The binder covers a mostly helical surface of an OmpH family outer membrane protein from Negativicutes, where leucine, isoleucine, alanine and methionine side chains lie among polar and acidic ones. The binder itself is a helical minibinder of 69 residues. Every complex described here is a computed model, and every binding outcome is a prediction drawn from such models rather than a measurement.

Target sequence: MKKLIATLMTAATLTFGVSATTFAAPQATTATTATVAYINTQVILSSYPGIENIAKEISDKQIALQNSFNEQAKTLDEQARQDLQVKLNKELAEFENSKMEPVQKAIGKAIEKVAKANKVDSIVNSNMMVFGGKDLTDEVVKSLK

Starting binder sequence: SEPAKFALFIIKPVTLMFIKAGATREFLENDLDQSMDDYMAKYGGDPEDRAMGEKLYAELTAEIEAASN

Predicted starting complex, target first:
């Protein structure tokens, strides 16, 4: 039985850039309603300039670490092989994070810029919108190019 | 296949970003299940691509479990 997961693009919307909703517009009249927009995170990331090169770099690193494991493991007992796998998995994760951190920051800044330009109060992932809201996905992608 | 590998490369960091942002367990599980359903509909006919997807699904499910406990 499959579980359903509602997507929330929280890393990009919560990367403190969306806190730009602290914009200090006067509230002299109280008839203001919050403006909510949405984005598709997978589309933005897959459209990020150079993302395919980053994917290749990570794939190459994974292959190199697998080859290193295969060579080193030949002379190791089971516990030492396990320890090596943990070490190399950690090294791969750190490499992935180092390559993805600039991407995440750039996307967060692009979302903040587009949100300010469109005067929206918050942005959610597209699959959370049952009705209404403005789709800002293409504007974010354009801002990254 | 290369298109399948790229699709999983996109799914993984997006799911990890939601985990780091503190999304609820129900939210994370629903998002991952939807992403993997879409992946398997497109690539699941190939045994190697299906196996890669199943491996990532298990890994990310474990990450969600660890973050929720």
């Amino acid at each position: 039985m499959k579980k359903l997961i509602a997507t929330l693009m929280t890393a990009a919307t919560l990367t403190f850039g969306v806190s730009a909703t602290t914009f200090a517009a006067p509230q002299a009249t109280t008839a203001t309603t919050a403006t909510v927009a949405y984005i598709n995170t997978q589309v933005i990331l897959s459209s990020y300039p150079g993302i395919e090169n980053i994917a290749k770099e990570i794939s190459d690193k994974q292959i190199a670490l697998q080859n290193s494991f295969n060579e080193q493991a030949k002379t190791l007992d089971e516990q030492a092989r396990q320890d090596l796998q943990v070490k190399l998995n950690k090294e791969l994760a750190e490499f992935e994070n180092s390559k993805m951190e600039p991407v995440q920051k750039a996307i967060g800044k692009a979302i903040e810029k587009v949100a300010k330009a469109n005067k929206v109060d918050s942005i959610v992932n597209s699959n959370m919108m049952v009705f209404g809201g403005k789709d800002l996905t293409d504007e974010v992608v354009k801002s990254l190019k | 296949s290369e298109p399948a590998k790229f699709a999983l490369f996109i799914i993984k960091p997006v799911t990890l970003m939601f985990i780091k942002a503190g999304a609820t367990r129900e939210f994370l599980e629903n998002d991952l299940d939807q992403s993997m359903d879409d992946y398997m509909a497109k690539y699941g006919g190939d045994p190697e691509d299906r196996a890669m997807g199943e491996k990532l699904y298990a890994e990310l499910t474990a990450e969600i479990e660890a973050a929720s406990n």

At the start, the binder meets the target through Phe6, Phe9, Ile10, Lys12, Pro13 and Val14 on helix 1, and through Phe27 and Ser35 on helix 2. Each design adds a mutation to the running best, initially the starting binder, and is compared with it.

The first design carries F9Y in helix 1, where the binder's Phe9 rests against target Ile51, Ala55, Ile58 and Met100. It underperforms the starting binder in silico by a wide margin, and the mutation is dropped. The variant cannot be placed reliably on the target, so its contacts are unknown. A likely cause is that this nonpolar patch offers neither room nor a hydrogen-bond partner for the added hydroxyl.

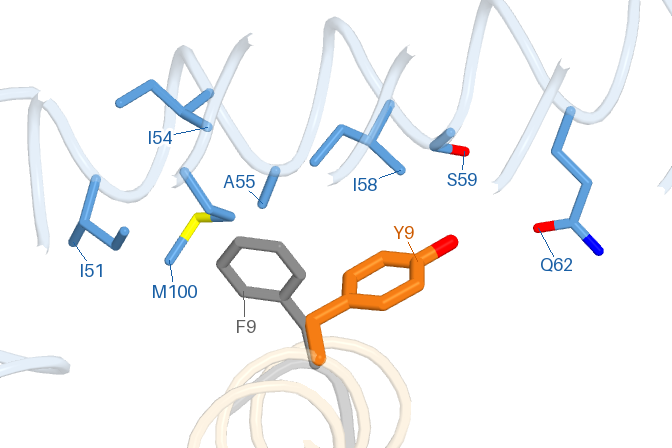
F9Y is overlaid on the earlier design's pose near target Ile51, Ala55, Ile58 and Met100, with the old side chain gray, the new one orange and target residues blue. Each close-up shows one of several predicted models, with close polar atoms joined by dashes; the text goes by what most predictions agree on, which may be fewer bonds.

D31S shortens and neutralizes the binder's Asp31, a helix 2 residue that only grazes target Asn127. In silico this design underperforms severely, leaving the running best unchanged. No dependable binding arrangement emerges, and the faint original contact does not explain so large a loss.

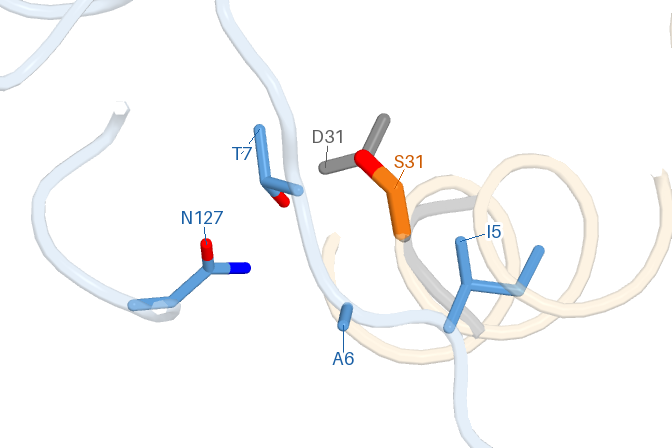
D31S is superimposed on the earlier design's pose, with target Ile5, Ala6, Thr7 and Asn127.

The binder's Lys12, in helix 1, forms a salt bridge with target Glu96, and K12R exchanges it for another positive residue. The design performs on a par with the running best in silico and is not kept. Arg12 lies against Thr10, near the target's N-terminus, instead of pairing with Glu96. Either the new contact offsets the old one, or that salt bridge contributes little.

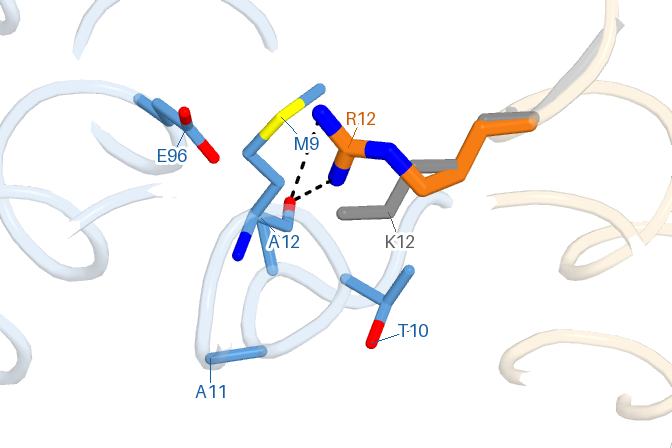
K12R is shown with the old binder laid onto the new pose, near target Met9, Thr10 and Glu96.

F6Y adds a hydroxyl to the binder's Phe6, whose ring extends from helix 1 to meet target Ser46, Ile51, Glu52 and Ala55. The result underperforms in silico, so phenylalanine stays. The model leaves the variant's position uncertain. Plausibly the ring tip sits where a polar group would shed water without gaining a good partner.

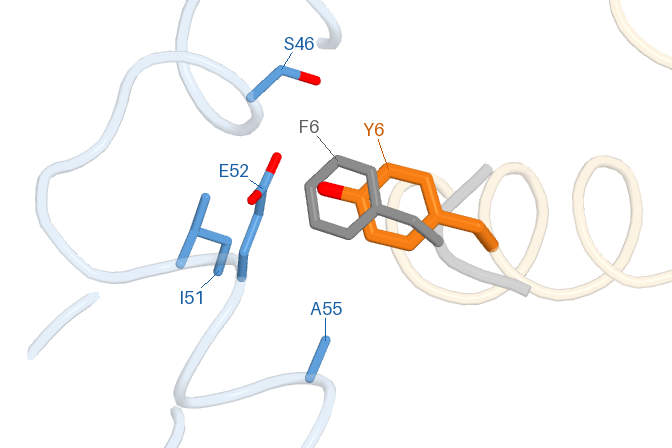
F6Y appears beside target Ser46, Ile51, Glu52 and Ala55.

With L16R, a long, positive side chain replaces the binder's Leu16, a helix 1 residue with no persistent target contact. This design outperforms the starting binder in silico and becomes the running best. Arg16 forms a salt bridge with target Glu96, and the binder shifts, with its Val14 gaining contact with target Leu45 and its Phe18 with target Thr41. The predicted gain probably reflects both the charge pairing and the added packing.

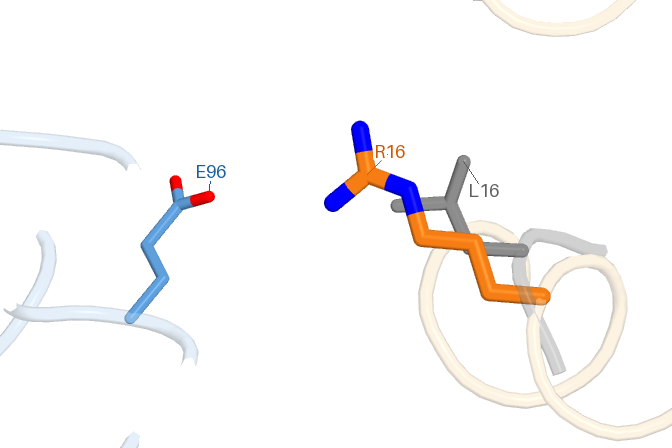
L16R is shown with target Glu96.

On the Arg16 background, M36I puts a branched side chain in place of the binder's Met36, which sits in helix 2 and does not consistently reach the target. Performance in silico is essentially unchanged, and the mutation is left behind. Ile36 makes no lasting contact either, which suggests that a conservative swap away from the interface matters little.

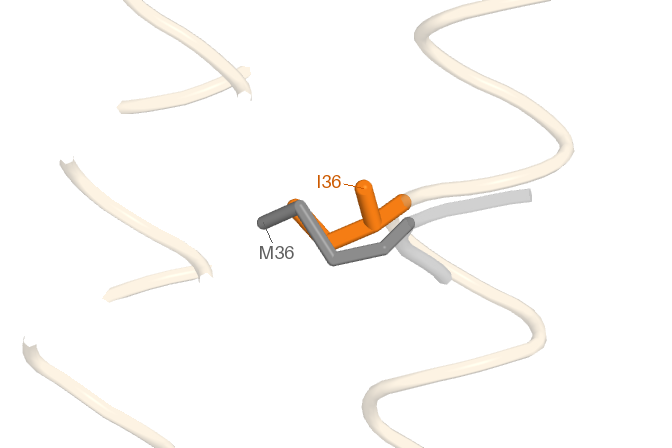
M36I is shown with no target residue close enough to draw.

The binder's Ile10, in helix 1, nestles against target Gln42, Leu45 and Ser46. I10T keeps its branching but makes it smaller and more polar. The design falls far short of the running best in silico and is discarded. With no trustworthy placement to inspect, the likely explanation is a loss of nonpolar surface fitted against target Leu45.

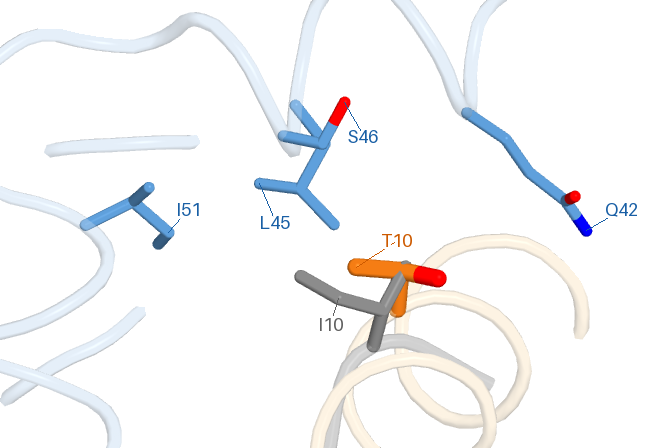
I10T is drawn among target Gln42, Leu45, Ser46 and Ile51.

F6N substitutes a small amide for the binder's Phe6 ring, which lies on target Ser46, Ile51, Glu52 and Ala55. This design underperforms heavily in silico and is set aside. Its bound position is unresolved, but asparagine presumably cannot cover target Ile51 and Ala55 as a broad hydrophobic ring does.

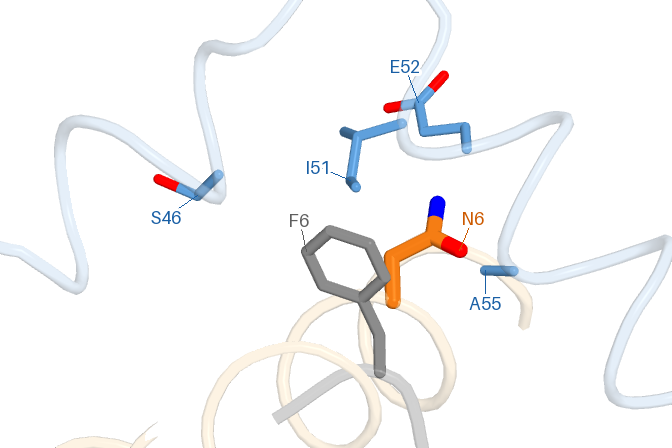
F6N is shown against target Ser46, Ile51, Glu52 and Ala55.

F6E places a negative charge at the same binder position, again replacing the ring that meets target Ser46, Ile51, Glu52 and Ala55. In silico it greatly underperforms the running best, which keeps Phe6. The model settles on no reliable complex. Repulsion from target Glu52 may contribute, although the losses with neutral tyrosine and asparagine point to a broader preference for a fully nonpolar side chain.

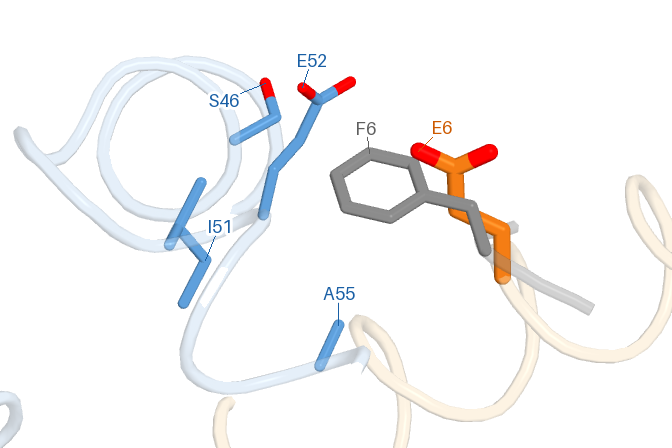
Target Ser46, Ile51, Glu52 and Ala55 are drawn around F6E.

F9W enlarges the binder's Phe9, which in the running best contacts target Ile51, Ile54, Ala55, Ile58 and Met100. The design underperforms sharply in silico and is not carried forward. Its contacts cannot be assigned with confidence. Since tyrosine and tryptophan both add bulk and a polar group, the site appears to need the size and nonpolar character of phenylalanine, beyond aromaticity alone.

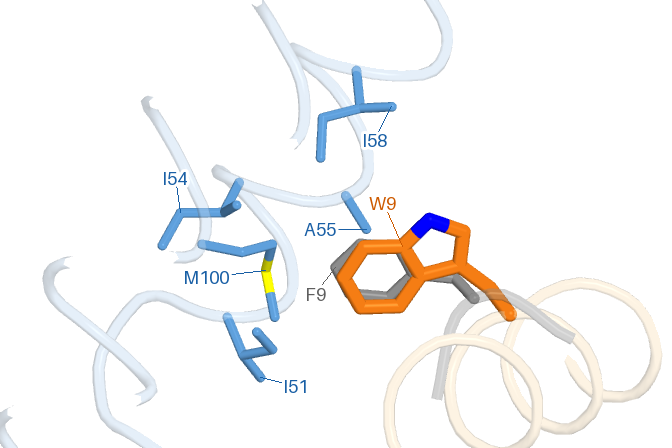
F9W appears with target Ile51, Ile54, Ala55, Ile58 and Met100.

The binder's Pro13 lies within helix 1 and touches target Leu45 and Met100, and P13Q replaces it with a longer, flexible residue. By a large margin, this design outperforms the running best in silico and takes its place, carrying both Arg16 and Gln13. Gln13 retains the contacts with Leu45 and Met100, while the binder's Lys20 gains a hydrogen bond to target Gln104. Proline lacks the backbone hydrogen that helical bonding requires, so its removal may give a more regular helix that presents Lys20 better. A contribution from the glutamine side chain itself cannot be excluded.

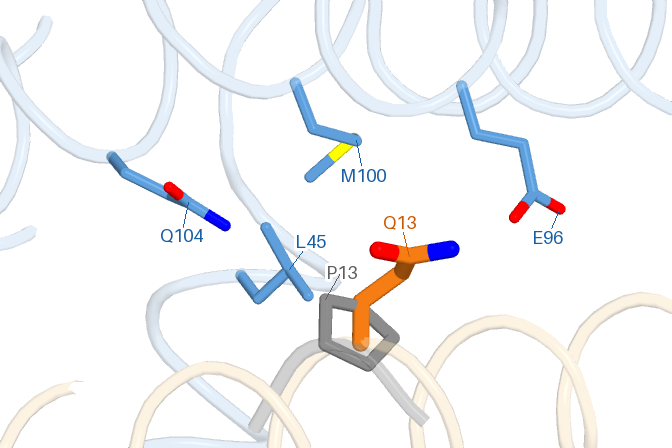
P13Q is shown near target Leu45, Glu96, Met100 and Gln104.

In this double mutant, V14A trims the binder's Val14, a helix 1 residue seated against target Thr41, Gln42 and Leu45. The design roughly matches the running best in silico, and valine is retained. Ala14 only brushes those residues, while the binder's Met17 gains contact with target Leu45. That contact may compensate, or the bulk of valine may simply be dispensable.

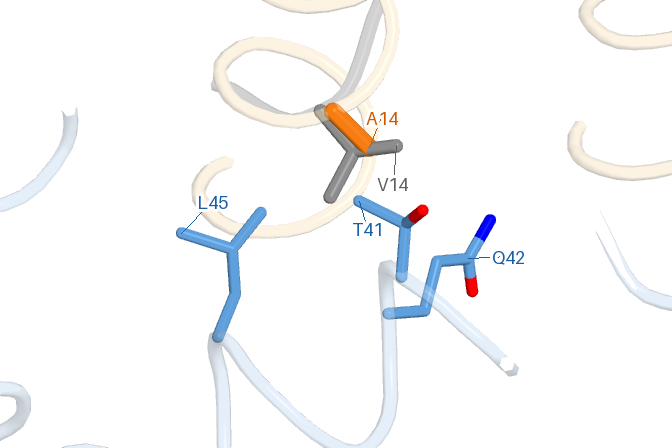
V14A is drawn beside target Thr41, Gln42 and Leu45.

F27S removes the ring of the binder's Phe27, which reaches from helix 2 to target Asn127 and Met128. Little changes in silico, and the running best stands. Ser27 keeps only a glancing contact with Met128, so the aromatic packing here seems to add little to predicted binding.

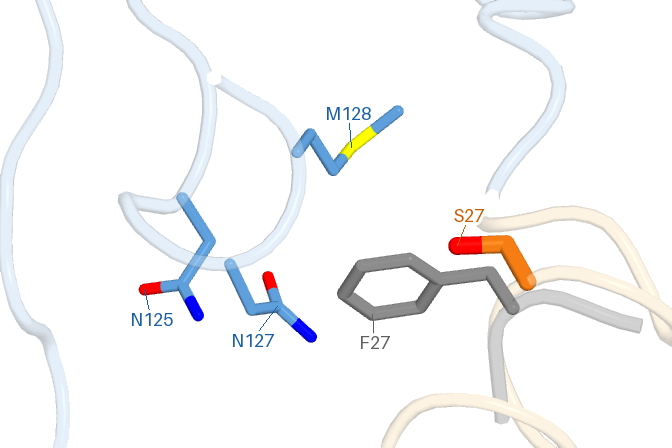
F27S appears alongside target Asn125, Asn127 and Met128.

V14Q introduces a longer, polar side chain where the binder's Val14 meets target Thr41, Gln42 and Leu45. This design underperforms in silico and is not adopted. Gln14 still lies against Thr41 and Gln42 and hydrogen-bonds to the Gln42 backbone, but it loses Leu45, which the binder's Met17 now contacts. Because alanine also gives up close packing on Leu45 without penalty, the cost more likely comes from accommodating a large polar group, which the new hydrogen bond does not repay.

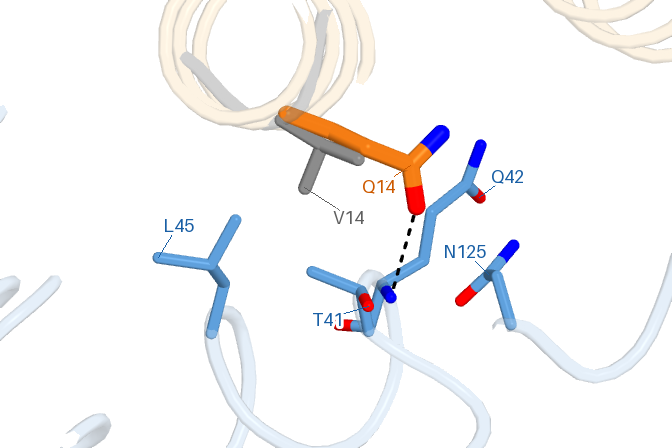
V14Q is shown with target Thr41, Gln42, Leu45 and Asn125.

I10W sets a bulky aromatic group in place of the binder's Ile10, against target Gln42, Leu45 and Ser46. The variant underperforms by a long way in silico, and isoleucine remains. No well-defined complex is predicted, possibly because the indole is too large to let helix 1 seat against the target.

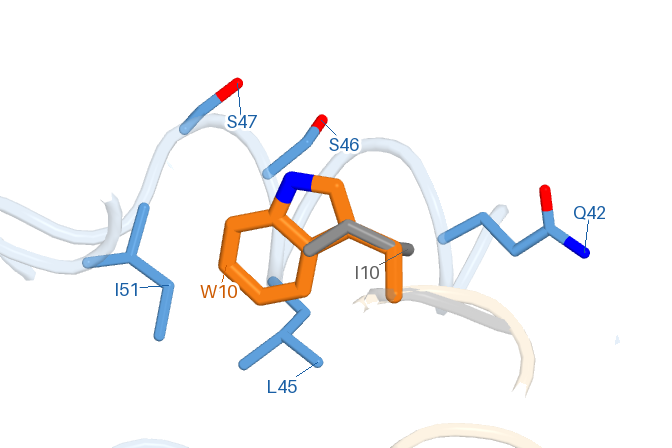
I10W is overlaid on the earlier design's pose, near target Gln42, Leu45, Ser46 and Ile51.

I10Q exchanges the same isoleucine, with its contacts to target Gln42, Leu45 and Ser46, for an unbranched amide. In silico the design strongly underperforms the running best and is rejected. Gln10 merely skims those residues, and the loosening spreads: binder Phe6 loses target Ser46, binder Val14 loses target Leu45, and binder Ser35 loses its hydrogen bond to target Gln42. Taken with threonine and tryptophan, this suggests that a medium-sized hydrophobic residue here holds the neighboring interface in place.

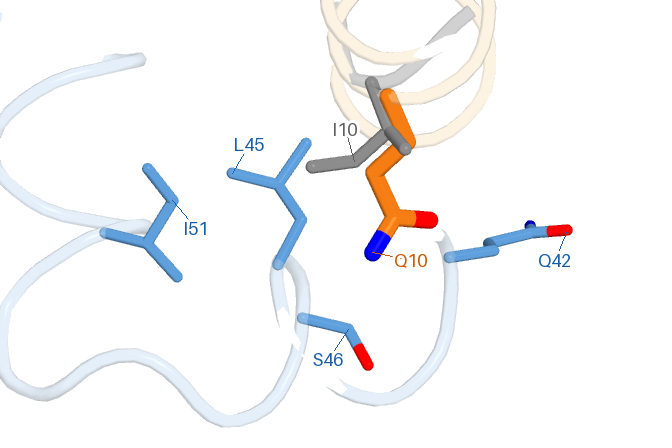
I10Q is drawn with target Gln42, Leu45, Ser46 and Ile51.

The best design overall combines L16R and P13Q. It far outperforms the starting binder in silico, and its interface is predicted with confidence.

Final binder sequence: SEPAKFALFIIKQVTRMFIKAGATREFLENDLDQSMDDYMAKYGGDPEDRAMGEKLYAELTAEIEAASN

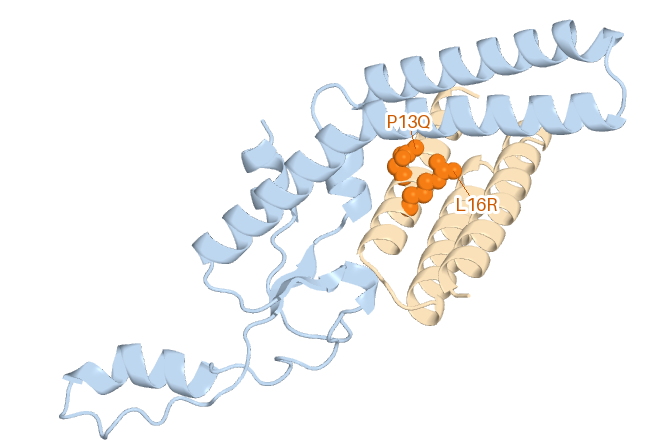
The whole final complex is shown with the target pale blue, the binder pale orange and the side chains that differ from the start as orange spheres.

For this target, the predictions favor a binder helix with closely fitted hydrophobic side chains: Phe6 against target Ile51 and Ala55, Phe9 against target Ile51, Ala55, Ile58 and Met100, and Ile10 against target Gln42, Leu45 and Ser46. Polar or bulkier replacements at these positions are disfavored, even one as modest as tyrosine for phenylalanine. Farther along the helix, the models prefer glutamine to proline at position 13, a small nonpolar residue such as valine or alanine to glutamine at position 14, and an arginine at position 16 that pairs with target Glu96. In the best design, binder Lys12 also pairs with Glu96, and binder Lys20 hydrogen-bonds to target Gln104.

On helix 2, the predictions favor aspartate over serine at position 31. Asp31 hydrogen-bonds to target Asn127 in the final model, although the reason for its importance remains uncertain. The binder has more latitude at positions 12, 27 and 36, where arginine, serine and isoleucine, respectively, leave predicted binding about the same.